Designing a minibinder for the anthranilate 1,2-dioxygenase small subunit

The target is the anthranilate 1,2-dioxygenase small subunit from Burkholderiaceae.

Target sequence: MSSTTTRFPDIEVDARIQACISRLNAHYCSAIDNGDLDRWPTFFADDCTYRILTRADFDAGRDFGIWFCNTRGMLLDRVSSIQSVNVFEPHVYRHVIGPTEITGIDADGTIRCETSYMVVRTGYEGAMVVFSAGRYVDAVSMEGDAALLRERTVVTDSCRYDTLVALPL

Starting binder: SEKEEYLQKIVQIVLQEALGLFKMDEGYKKERKKELKKNPSLLGSREDIKKGVKKYKGYFMEDMWENNVMPRVDKVLDEIFKEIEQ

Modelled complex:
């Protein structure tokens, strides 16, 4: 639920926690962009969700979109599939993300946060295209100094035409 | 429109299933069946779905499109439309 009537107090979230979340997102983006996809599932808790929704689906409260994983095992399966599929034109991603905004902390300590993202896809011939843009809507848990994604909902702003998502966003 | 949005989702699902990038779990399948029971006309024709899939041709190596991708898409479509007709 988005904040609407009451601004979150200016909670000075422990600077260490903020740094841990920022580091998590940096490693996440770097792993995908460098083709180190075996690392992608390691950013998630064992019981986790990853999904990609359009803004319209997200606003309507729908649970399913064009990509849904509800365990780390499904993330591992997706990585295996990506690595065995050899039909795509060669391409690379480049994630560019904004600062993470902490939007709340649940009673059990789970941190709710949002981060703007943009992914540029560069194809074989060198053309760079803004492939996807939107925000991550996240639930993060801390295990010691490690931040792990319990939930990542990729809310894409495209309302016209979904692109074919081969690599994780 | 609602029909165009649903077609867009189905096209993505068919393509990802054909490529082995996505395995629909039972929860996802159950939700799709619920949507179609509420509005059976949401599912377009096989030809509408296939036309939508063809818009993604540019993401694939040309020799793979005809020899690999589209035959796999046809298999998924065969399964979808066989189940509906049962």

However plausible, the structures and binding effects described here are computed predictions, not measurements.

How does the binder edit E35H affect the modelled bound state? It stabilises it. In helix 2, E35 has no steady partner, whereas histidine hydrogen bonds to the target's D63 and rests against F64. A largely neutral ring plausibly suits this acidic and aromatic patch better than a negative charge. This variant becomes the working design.

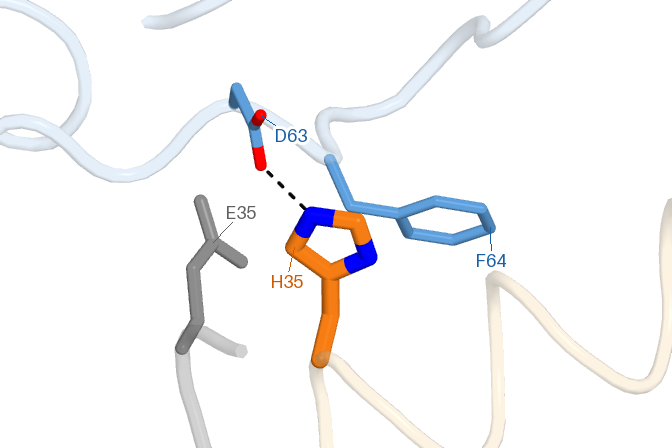
E35H near the target's D63 and F64, with the old binder laid onto the new pose; in close-ups the old side chain is gray, the new one orange and target residues blue. In every panel, a dashed line is a polar contact in that particular model; the discussion ignores those that don't recur across predictions.

Is complex formation favoured or disfavoured by L21F with R32F? Disfavoured, the prediction says. In the loop after helix 1, F21 still reaches the target's I82 and F88 but loses leucine's backbone hydrogen bond to R78. Position 32 meets the target's F64 either way, while the binder's E2 and Y6 let go of R62. Neither edit can be blamed alone, and both are dropped.

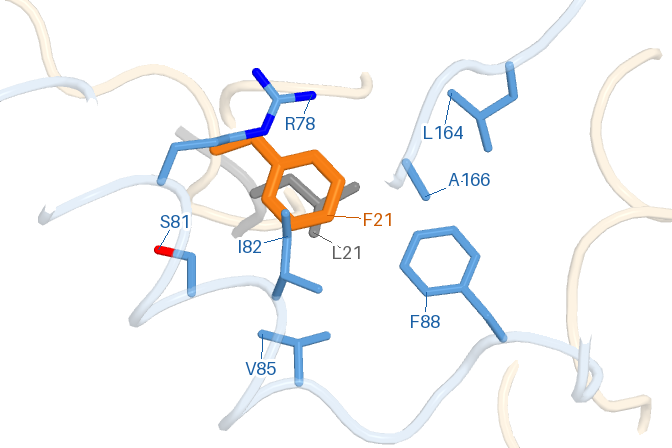
L21F among the target's R78, I82, V85 and F88.

What's the likely effect of Q8N with Y56L? Likely a gain in binding. In helix 1, N8 settles against the target's C159, which glutamine only grazes. In helix 3, L56 keeps tyrosine's contact with the target's T163 and adds a backbone hydrogen bond to it, as does the binder's G58. Smaller side chains may let the backbone sit closer. Both edits join the working design.

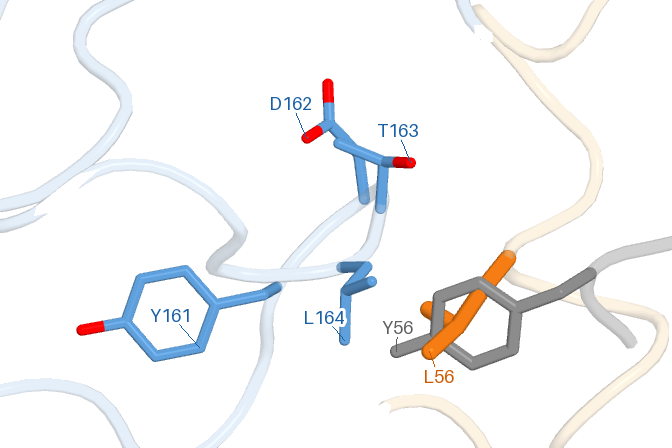
Y56L beside the target's Y161, D162, T163 and L164.

If we make H35E, Y59K and M64L, do we lose predicted affinity? Yes, it falls sharply, and no reliable bound arrangement emerges. The edits replace binder residues touching the target's F64, R121 and V87, respectively. H35E undoes an earlier gain, and K59 would put a positive charge near R121, though the effects cannot be separated. None is kept.

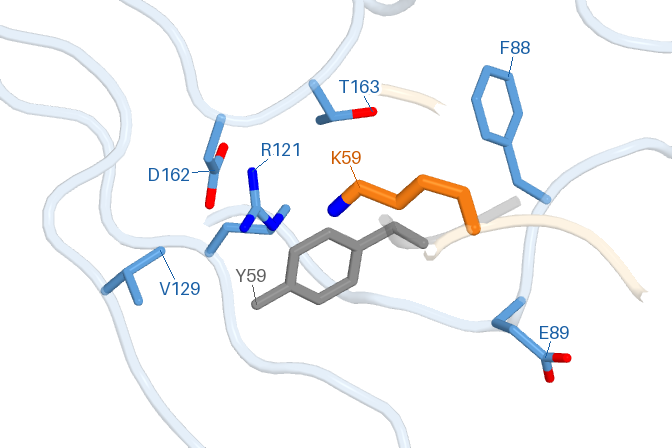
Y59K, laid onto the earlier design's pose, near the target's E89 and R121.

Does Y59E damage the interface? No, it likely benefits binding. This residue in the loop after helix 3 keeps its backbone pairing with the target's E89, trades a hydrogen bond to R121 for a salt bridge, and now touches H91. The edit stands alone, so complementing the arginine's charge is a reasonable explanation. E59 is carried forward.

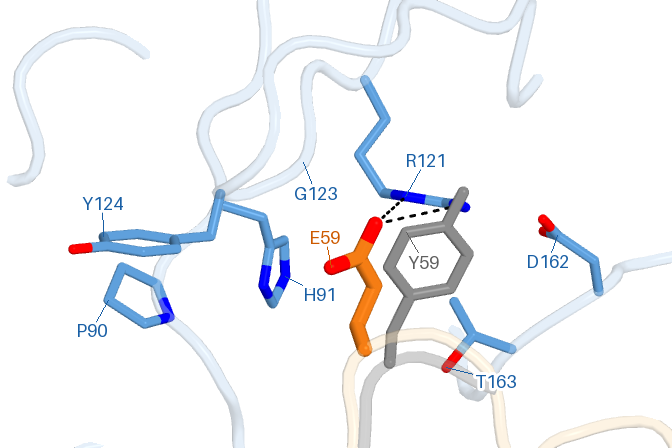
Y59E beside the target's H91 and R121.

Is the M64N variant predicted to improve on the working design? No, it is a step backward. In helix 4, methionine lies against the target's V87, while the shorter, polar asparagine finds no steady partner in this design. Losing that nonpolar contact with nothing in return probably accounts for the decline, and M64 stays.

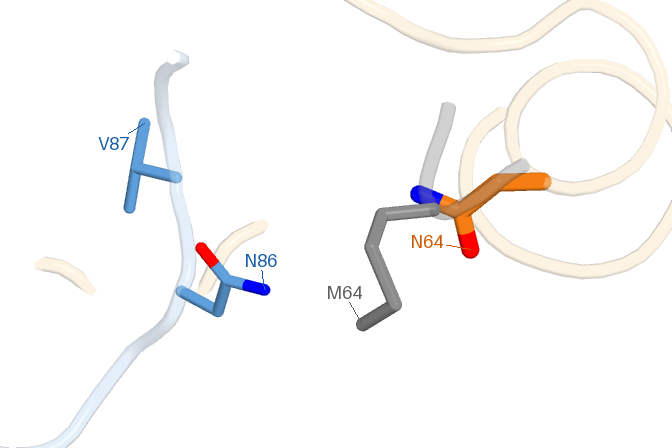
M64N near the target's N86 and V87.

What do F22A and L56G do to the modelled bound state? They destabilise it severely, leaving no trustworthy pose. The loop residue F22 only brushes the target's R78, but L56 lies against Y161 and T163. Glycine removes that side chain and may loosen helix 3, although F22A could also contribute. Both edits are discarded.

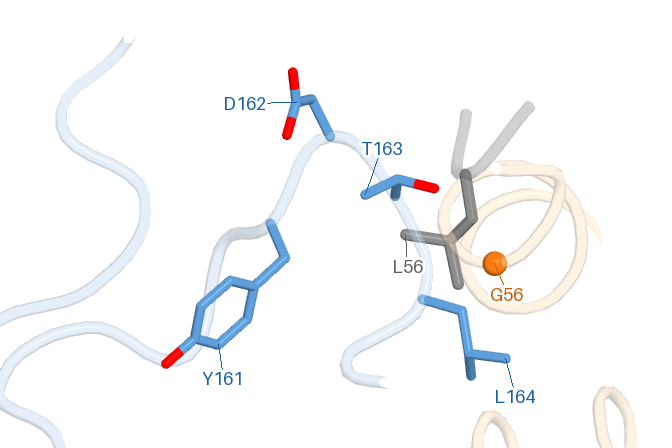
L56G, laid onto the earlier design's pose, near the target's Y161 and T163.

Does I84V favour or disfavour complex formation? It is predicted to disfavour it. Neither side chain, near the end of helix 4, has steady contact with the target. The binder's E59 loses some contact with the target's H91 and R121, but nothing at the edited site explains why. I84 stays.

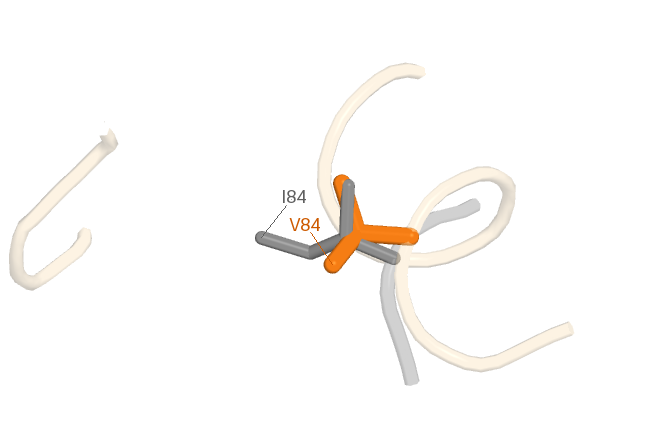
I84V, with no target residue close enough to be drawn.

What should we expect from K9F, L21E, F22W and G58Y together? Likely a large loss in binding. In helix 1, F9 still meets the target's F64, G65 and I66 but cannot form lysine's salt bridge with D57. E21 brings charge to a nonpolar patch and leaves the target's I82, while W22 leans on R78. Y58 loses glycine's backbone hydrogen bonds to the target's D162 and T163. Any of these could contribute, and none is kept.

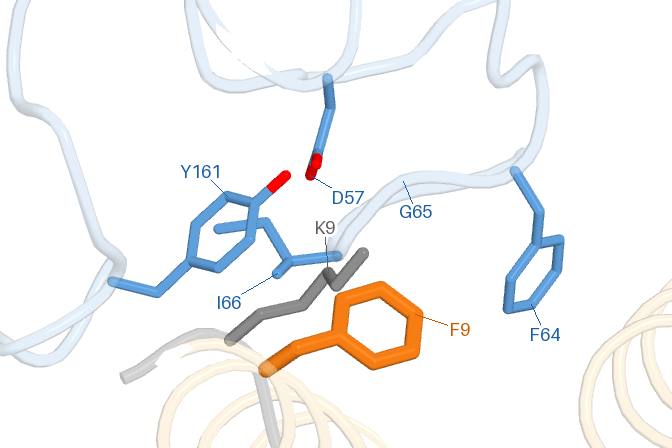
K9F among the target's D57, F64, G65 and I66.

Do L21H, L56S and G58A cost us predicted affinity? Yes, a great deal. H21 hydrogen bonds to the target's R78 but gives up S81 and I82. S56 has no steady contact, and A58 lacks the backbone bonds to the target's D162 and T163. The combination seems to weaken both a nonpolar anchor and the hold on T163, so the working design is unchanged.

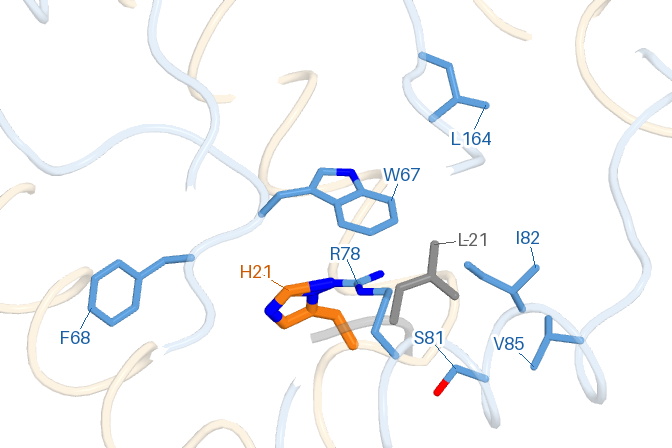
L21H near the target's R78, S81 and I82.

Does N8S harm the interface? Yes, binding likely suffers greatly. Serine leaves the target's C159 for Y161, hydrogen bonding to its backbone. Elsewhere, the binder's Q16 loses its bond to the backbone of the target's I66, and L56 loses its bond to T163. A new local hydrogen bond apparently does not repay this wider rearrangement, and N8 stays.

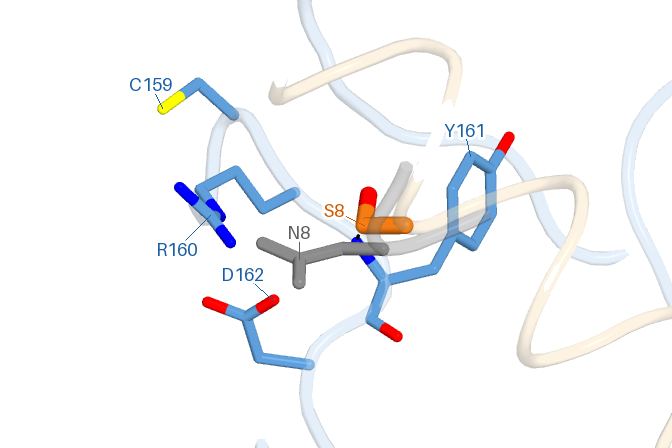
N8S beside the target's C159 and Y161.

Is a variant with E5H, L19A, K55E and L56F predicted to beat the working design? No, it falls behind. In helix 1, H5 keeps the contact with the target's C159, while A19 only skims V87, which leucine rests on. E55 loses lysine's faint contact near the target's acidic D162, and F56 touches T163 without leucine's backbone bond. No single cause is isolated, and all are dropped.

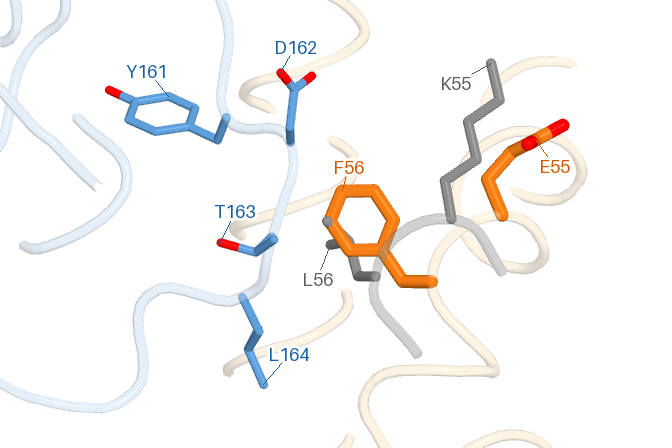
L56F and K55E near the target's Y161, D162 and T163.

How do L19A, G58K, M61I and M64N affect the modelled bound state? They stabilise it. A19 again makes only faint contact. K58 lies against the target's D162, where a positive charge plausibly fits, and keeps the backbone bond to T163, though not to D162. The loop residue I61 preserves methionine's backbone pairing with the target's V87. N64 now touches V87 and hydrogen bonds to the backbone of N86, unlike when tried alone, so its value seems to depend on its neighbours. The edits share the credit and all enter the working design.

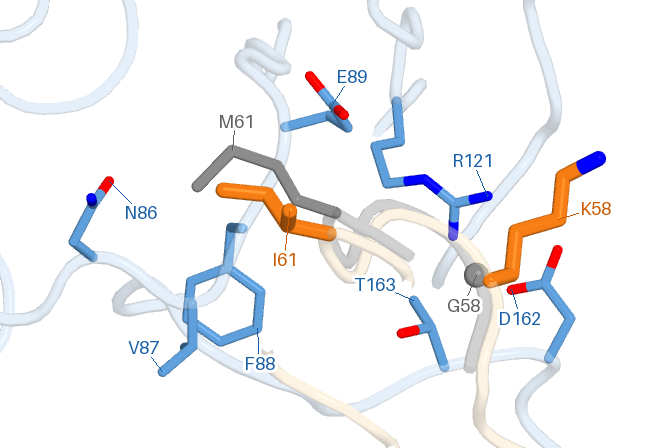
M61I and G58K near the target's V87, F88, E89, D162 and T163.

Is complex formation favoured or disfavoured by E5D, K9S and F22V? Favoured, according to the prediction. D5 trades a hydrogen bond to the backbone of the target's A56 for one to T54, though it sits near the like-charged D57. S9 replaces lysine's salt bridge to the target's D57 with a hydrogen bond and removes a positive charge near R62, which may help. V22 merely grazes the target's R78, where phenylalanine rests. The edits are carried forward as a set.

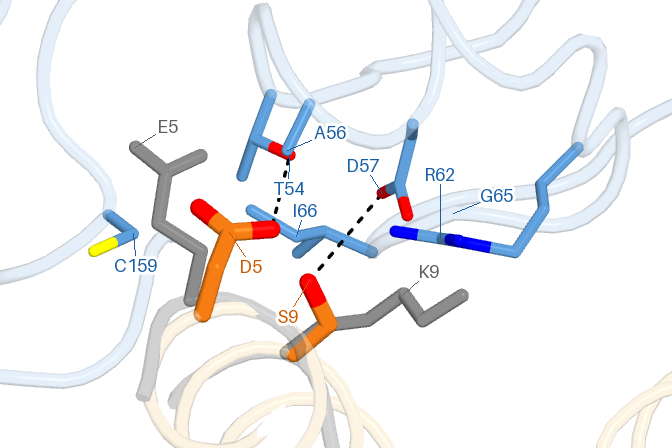
E5D and K9S near the target's T54, A56, D57 and R62.

What's the likely effect of E2D, Y6L and L56A? Likely a loss in binding. At the start of helix 1, D2 loses glutamate's salt bridge with the target's R62, perhaps for lack of reach, and L6 loses tyrosine's contact with the same arginine. A56 touches the target's D162 instead of bonding to T163. These losses come together, and none of the edits is kept.

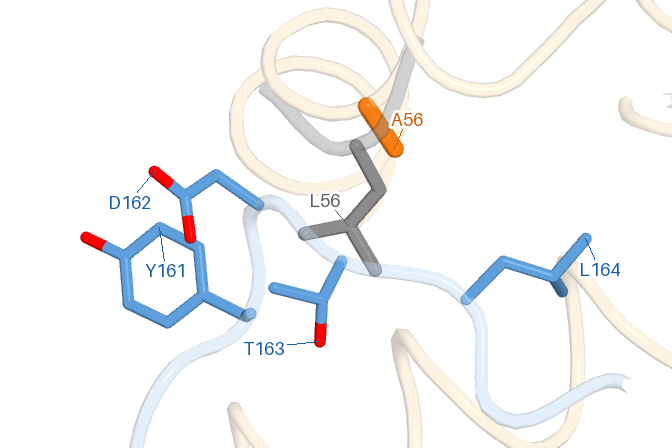
L56A beside the target's D162 and T163.

The best design overall is the working design completed by E5D, K9S and F22V, which is predicted to bind far better than the starting one.

Final binder: SEKEDYLNSIVQIVLQEAAGLVKMDEGYKKERKKHLKKNPSLLGSREDIKKGVKKLKKEFIEDNWENNVMPRVDKVLDEIFKEIEQ

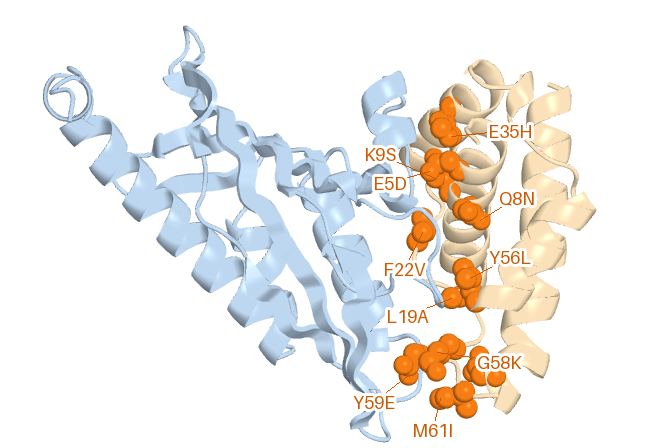
The whole final complex, with the target pale blue, the binder pale orange and side chains that differ from the start as orange spheres.

What does this target want from a binder? The predictions favour nonpolar side chains at binder positions 15, 21, 60 and 61, covering the target's I82, V87, F88 and L164. They favour backbone hydrogen bonds from positions 56 and 58 to the target's T163, from 59 to E89 and from 61 to V87. The binder's Q12 and Q16, never edited, add bonds to the target's backbone.

The clearest single-edit preferences are histidine at 35, against the target's F64, glutamate at 59, facing R121, and asparagine over serine at 8, beside C159. Evidence from grouped edits is softer, but supports E2 and Y6 against the target's R62, small polar residues at 5 and 9, and lysine at 58 beside D162.

The predictions argue for keeping leucine at 21 and 56, since every replacement of it fared worse, albeit alongside other edits. They also caution against lysine at 59, edits at 58 that break the bond to the target's T163, and asparagine at 64 unless it finds a partner.